# Mutating a minibinder against a Roadblock/LAMTOR2 domain protein

The target was a Roadblock/LAMTOR2 domain-containing protein from Deinococcales.

Target sequence: MDVRDILKDVAQIKGITAAAVVSLEGFVIESTSNGDAAVDLDFLGGVASSSATSAQSLIDAFGKGKMNHMMIEFDEGPVLMSTLGDFMLLTTLESAQDLGRVRFQLKKFLPQLSSALQA

Starting binder: SLSPKNYRRIIIEVEDEDGDKYIIEIVNKDGELVAYLPVPAEDLPDDEEEAMNTLRELAKFLEKKVEEQ

Predicted starting complex, target first:
Amino acid sequence: MDVRDILKDVAQIKGITAAAVVSLEGFVIESTSNGDAAVDLDFLGGVASSSATSAQSLIDAFGKGKMNHMMIEFDEGPVLMSTLGDFMLLTTLESAQDLGRVRFQLKKFLPQLSSALQA
Amino acid sequence: SLSPKNYRRIIIEVEDEDGDKYIIEIVNKDGELVAYLPVPAEDLPDDEEEAMNTLRELAKFLEKKVEEQ
């Protein structure tokens, strides 16, 4: 499966409105939406890149570890960022109440995306 | 347009070298940041003040990035 096909499956998870793979610099590599997404994914890519860098600096200063996931709850809805090696998966959610379930359901897709991105 | 004050919280899941997971939560209460750290005070690294400054810088960065859009 290529990245585009996996993203279409990710976007079919109940509660996800859009999904994108972004580079560490914040550039959108591939994206998809369910047609209800109101958020500019190019803008969110930049926010994700910068916020992930700051979060890792916090983790480094606080202790040891790597960020697996980061959720930012905006008034417009939550954005969930998931690490994929040198990339990130962005998903926009309908509600923060979906976070636990979506994070659980994403577990099987993250290795598929990592493999497709890195071959 | 997005406003710097329109985020409510940030949740960060961290995995350490041993595979253990912990959560850092940052809550925005009307412009005031409250951070919830996963360890007792005696287990915190000496860089506790630096960690709090980094949380503040993350919040300020998110606010500035939205305003510049």
């Amino acid at each position: 499966m290529d990245v585009r096909d996996i993203l279409k499956d990710v976007a079919q998870i109940k509660g996800i409105t859009a999904a994108a793979v972004v580079s560490l610099e914040g550039f959108v590599i591939e994206s998809t939406s369910n047609g209800d997404a109101a958020v500019d994914l190019d803008f969110l890519g930049g926010v994700a890149s910068s916020s992930a860098t700051s979060a890792q600096s916090l983790i480094d200063a606080f202790g040891k570890g790597k960020m697996n996931h980061m959720m930012i709850e905006f008034d417009e809805g939550p954005v969930l960022m998931s690490t994929l090696g040198d990339f990130m998966l962005l998903t926009t959610l309908e509600s923060a109440q979906d976070l636990g379930r979506v994070r659980f359901q994403l577990k099987k897709f993250l290795p598929q995306l990592s493999s497709a991105l890195q071959a | 347009s997005l406003s710097p004050k329109n985020y409510r919280r940030i949740i960060i899941e961290v995995e350490d070298e041993d595979g253990d997971k912990y959560i850092i939560e940052i809550v925005n209460k009307d412009g005031e940041l409250v951070a919830y750290l996963p360890v007792p005070a005696e287990d915190l690294p000496d860089d506790e003040e630096e960690a709090m400054n980094t949380l503040r810088e993350l919040a300020k960065f998110l606010e500035k990035k939205v305003e510049e859009q």

All structures and effects below were computed rather than measured, with each outcome resting on how a structure prediction rated the interface.

## The paired strand and its neighbours

The first mutant was E15D, in the binder's first strand, where glutamate paired backbone to backbone with target K66 and hydrogen-bonded to target N68. Predicted affinity rose, and this became the working design. Aspartate kept only the backbone bond, but the pose shifted. Binder Y36 met target L58 and F62, and binder M52 reached target L99, while binder I24, L37 and A51 lost their contacts. The gain may have come from this repositioning.

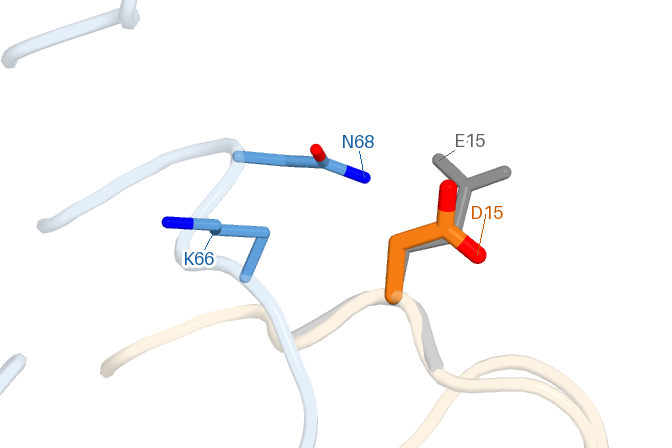
Binder E15D beside target K66 and N68, with the old side chain gray, the new one orange and target residues blue. These views use one predicted model apiece and draw its polar contacts as dashes; the description keeps to bonds found in a majority of the models.

E25D shortened a second-strand glutamate that lay against target L58. The mutant was far less likely to bind, by the model, and was dropped. No reliable complex emerged, so it was only a guess that glutamate's extra carbon helped cover the leucine while holding the charge clear of it.

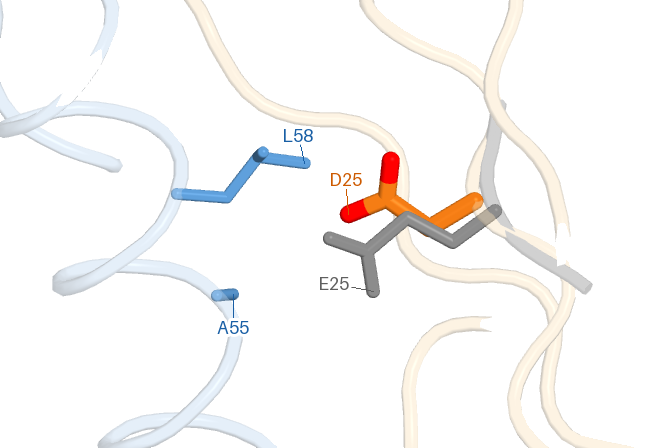
E25D laid onto the working design's pose, near target A55 and L58.

R9A removed a first-strand arginine that met target E73 through backbone pairing, close contact and a salt bridge. It was predicted to be beneficial and was kept. Alanine retained everything but the salt bridge, and binder R8 gained a hydrogen bond to the backbone of target E73. The salt bridge seemed dispensable, perhaps because binder R56 also paired with that glutamate.

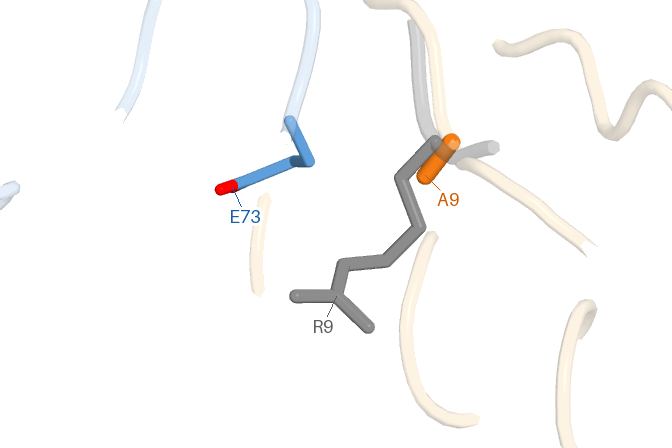
R9A beside target E73.

## The binder's helix

R56H replaced that helix arginine, which touched target M71 and L99 as well as bridging to E73. Predicted affinity was lower, so arginine stayed. Histidine touched only target A96, although binder D15 gained contact with target N68. A shorter, mostly uncharged ring probably could not supply both the nonpolar reach and the charge pairing.

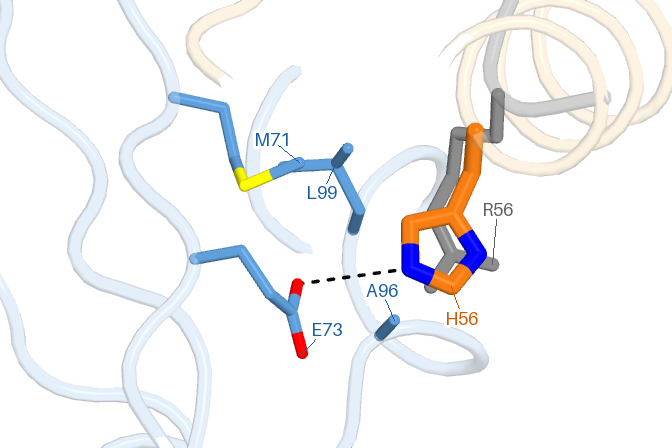
R56H among target M71, E73, A96 and L99.

T54I changed a helix threonine that had no consistent target contact in the working design. The mutation was predicted to be neutral and was not kept. Isoleucine made no lasting contact either, and a new salt bridge between binder E17 and target K64 brought no evident benefit.

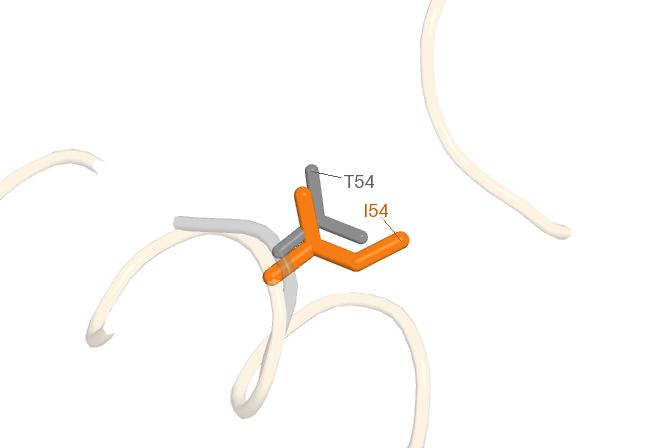
T54I, with no target residue close enough to draw.

## Around target F62 and the binder's helix approach

The next mutant combined A9R with K21Y. Alanine 9 had paired with target E73, and lysine 21, in the second strand, had only grazed target K64. The pair was predicted to bind better, and both were carried forward. Arginine restored its salt bridge, while tyrosine lay against target F62 and hydrogen-bonded to the backbone of target K64. Binder D15 also regained the bond to target N68. This sequence differed from the first mutant only by K21Y and surpassed it, suggesting that an aromatic ring suited the nonpolar surface at F62.

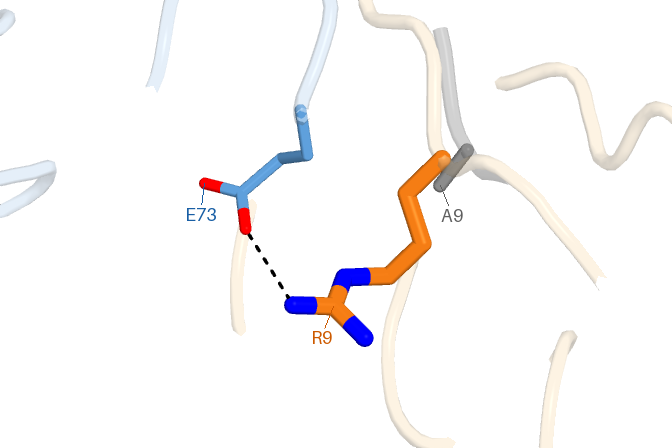
A9R beside target E73.

Y21F and E48L were then made together. The first removed the tyrosine's hydroxyl, and the second replaced a helix glutamate that formed salt bridges with target R103 and K107 and touched target F104. Predicted affinity fell sharply, and both were discarded. The model could not place the binder with confidence. Losing the hydroxyl or putting leucine beside two positive charges might have been responsible, but the effects could not be separated.

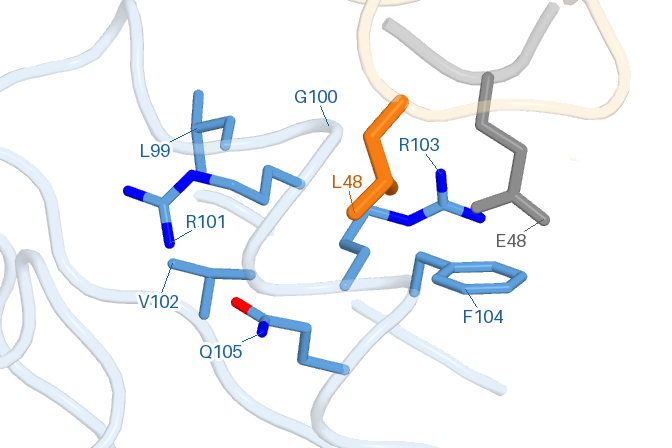
E48L laid onto the working design's pose, near target residues L99 to Q105, including R103 and F104.

Another double mutant carried I23L and L58M. The second-strand isoleucine touched target L58 and F62, while the binder's own L58, in its helix, had no regular target contact. Predicted affinity was higher, and both joined the working design. Leucine 23 kept the same partners, and methionine 58 gained none. Binder D16 and Y21 lost their links to target K64, so those appeared unnecessary. The contacts did not explain the gain, and neither mutation could be credited alone.

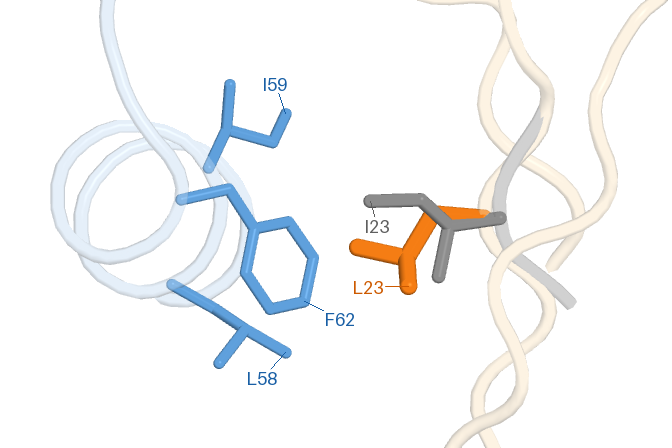
I23L beside target L58, I59 and F62.

L23W put a much larger ring system where leucine touched target L58 and F62. The mutant was predicted to bind much worse, and leucine was retained. Tryptophan reached target I59 and F62, but binder Y21 lost target F62, and binder Y36 lost both L58 and F62. Its bulk probably disrupted the shared nonpolar cluster, and new contacts with target K64 did not compensate.

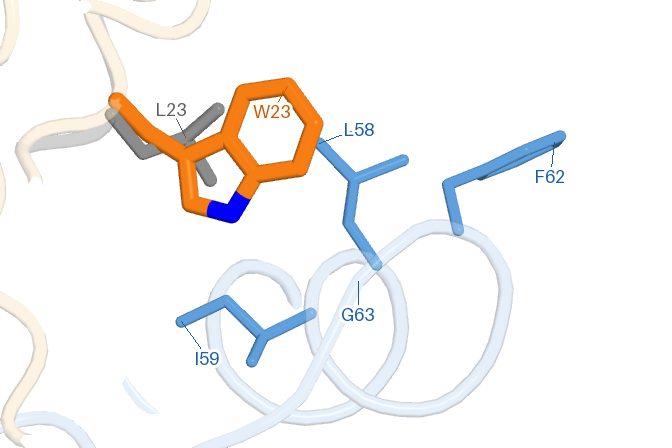
L23W beside target L58, I59, F62 and G63.

## The binder's periphery

P45L replaced a proline in the loop before the helix, which by then had no persistent target contact. It was predicted to be strongly deleterious and was dropped. No trustworthy pose was obtained. Proline restricts the backbone, so it may have been shaping the loop and positioning the helix.

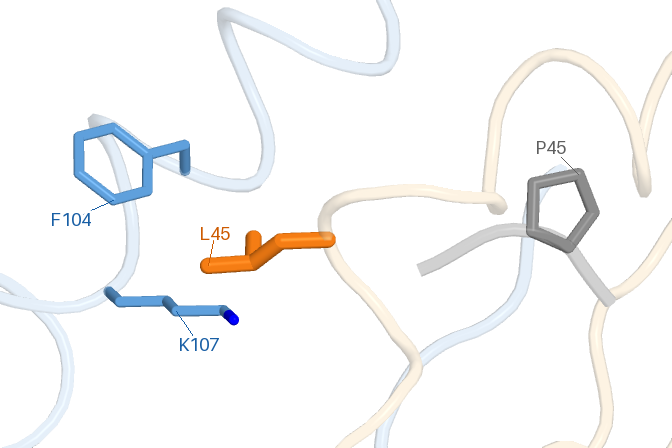
P45L laid onto the working design's pose, near target F104 and K107.

Y7L, early in the first strand, was paired with V66L, late in the helix. Neither original residue held a stable target contact. Predicted affinity was far lower, so neither mutation was kept. The leucines made no such contacts either, leaving the loss unexplained at the interface. Disturbed packing within the binder was one possibility.

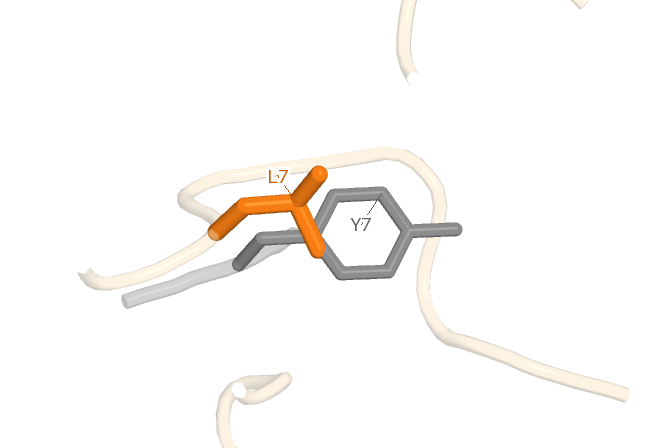
Y7L, with no target residue near enough to show.

## The target's helix face and strand edge

E25W revisited the second-strand glutamate, which now touched target A55. Predicted affinity fell, and glutamate stayed. Tryptophan spread over target S54, A55 and L58, but binder L23 and Y36 lost target L58, and binder Y21 lost target F62. As at position 23, a large ring seemed to gain contacts at its neighbours' expense. Glutamate had now been favored over both a shorter and a bulkier residue.

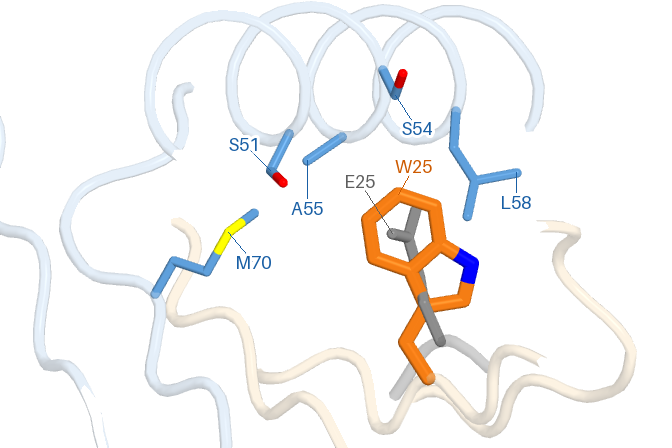
E25W among target S51, S54, A55, L58 and M70.

D15E was combined with E48N. Aspartate 15 paired with target K66 and both touched and hydrogen-bonded to target N68, while glutamate 48 now only brushed target G100, R103, F104 and K107. Predicted affinity was essentially unchanged, and the working design stood. Glutamate 15 kept both hydrogen bonds, and asparagine 48 settled against target G100. Unless the two effects cancelled, position 48 did not need a negative charge in this design.

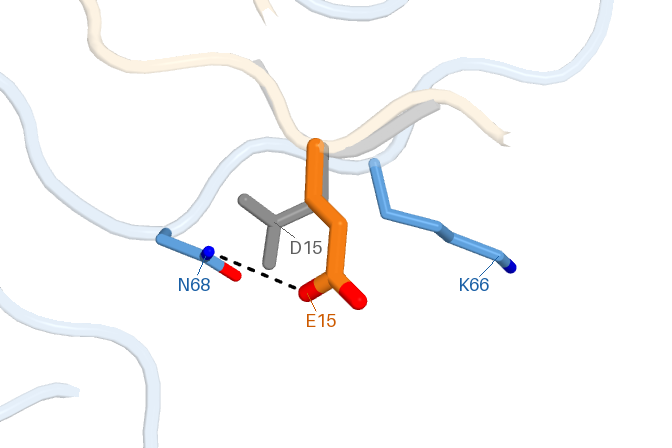
D15E beside target K66 and N68.

R8M changed a first-strand arginine that rested against target I72 and F74. By the model, this mutant was much less likely to bind, and it was set aside. Methionine touched the same two residues, so the contacts gave no explanation. Arginine's charged tip may have mattered for solvent exposure or for the binder's own structure.

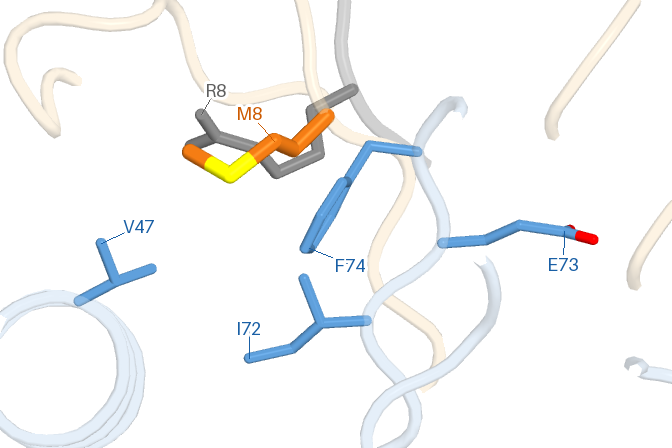
R8M near target V47, I72, E73 and F74.

V14M lengthened a first-strand valine nestled against target I59, G65 and K66. Predicted affinity dropped steeply, and valine was retained. Methionine added target M67, and binder L33 reached target L58, but binder D15 lost its hydrogen bond to target N68 and binder Y21 lost target F62. The site probably suited a compact, branched side chain, which also favors a strand conformation.

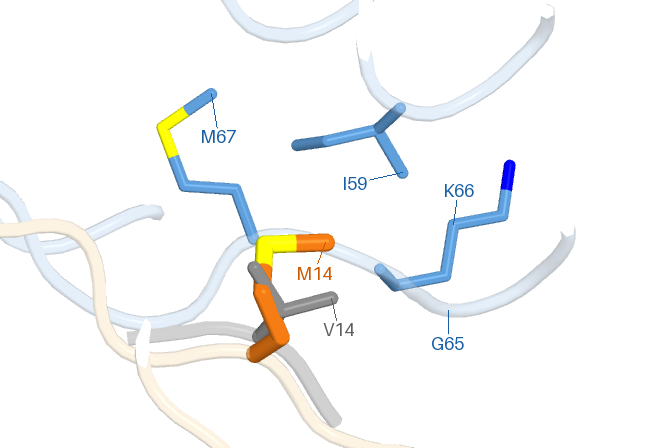
V14M among target I59, G65, K66 and M67.

E13Y replaced a first-strand glutamate that paired with the backbone of target N68 and H69, touched H69 and formed a salt bridge with target R103. The mutation was predicted to be neutral and was not adopted. Tyrosine preserved the pairing and lay against both H69 and R103. Contact between the ring and the arginine may have made up for the salt bridge.

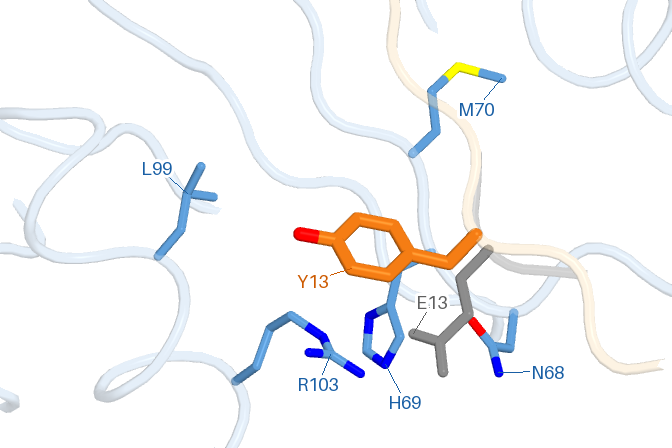
E13Y near target N68, H69, M70, L99 and R103.

D15E was also tried with P38A. The aspartate engaged target K66 and N68, and the third-strand proline sat against target F62. The mutant was predicted to bind worse, and neither mutation was kept. Glutamate again held both hydrogen bonds, but alanine scarcely reached target F62, and binder R8 lost target I72. Since D15E had appeared in a neutral pair, P38A was the likelier cause, though it was never tested alone.

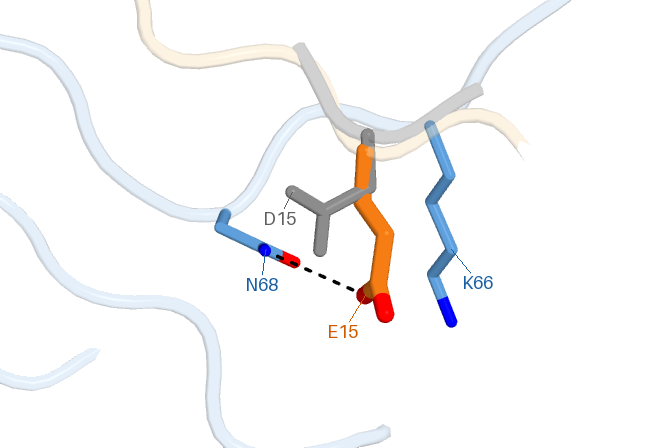
D15E with target K66 and N68.

## What the target wants from a binder

The best design carried E15D, K21Y, I23L and L58M. Its modelled interface was confident, and its predicted affinity was far higher than that of the starting binder.

Final binder: SLSPKNYRRIIIEVDDEDGDYYLIEIVNKDGELVAYLPVPAEDLPDDEEEAMNTLREMAKFLEKKVEEQ

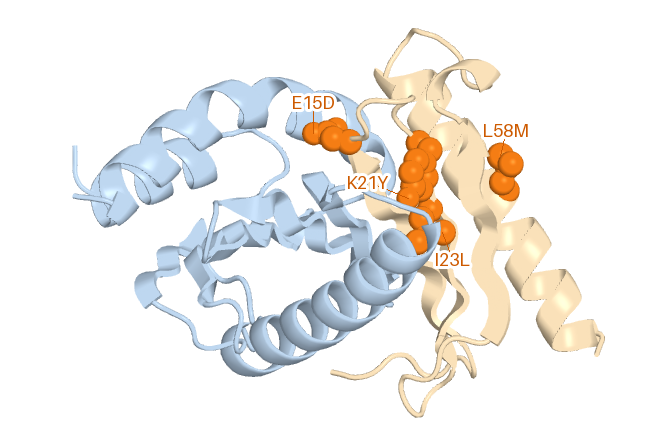
The final complex, with the target pale blue, the binder pale orange and side chains that differ from the start as orange spheres.

The predictions favored a binder strand that paired with the target's edge from K66 to E73, through binder positions 9, 11, 13 and 15. Between them, isoleucines 10 and 12, never mutated, and a compact V14 covered nonpolar target residues including I59, M67, M70 and I72. Binder positions 9 and 13 did not appear to need their salt bridges, whereas arginine was preferred to methionine at 8 and to histidine at 56, where it ended up spanning target M71, E73 and A96.

On target L58 and F62, the predictions favored a close-fitting binder cluster of Y21, a medium aliphatic residue at 23, Y36 and probably P38, with glutamate alongside at 25. They disfavored tryptophan at 23 or 25 and methionine at 14, all of which reached new target residues while costing Y21 its contact with F62. They also warned against shortening E25 and against assuming that residues off the interface, such as P45 or the Y7 and V66 pair, were free to change.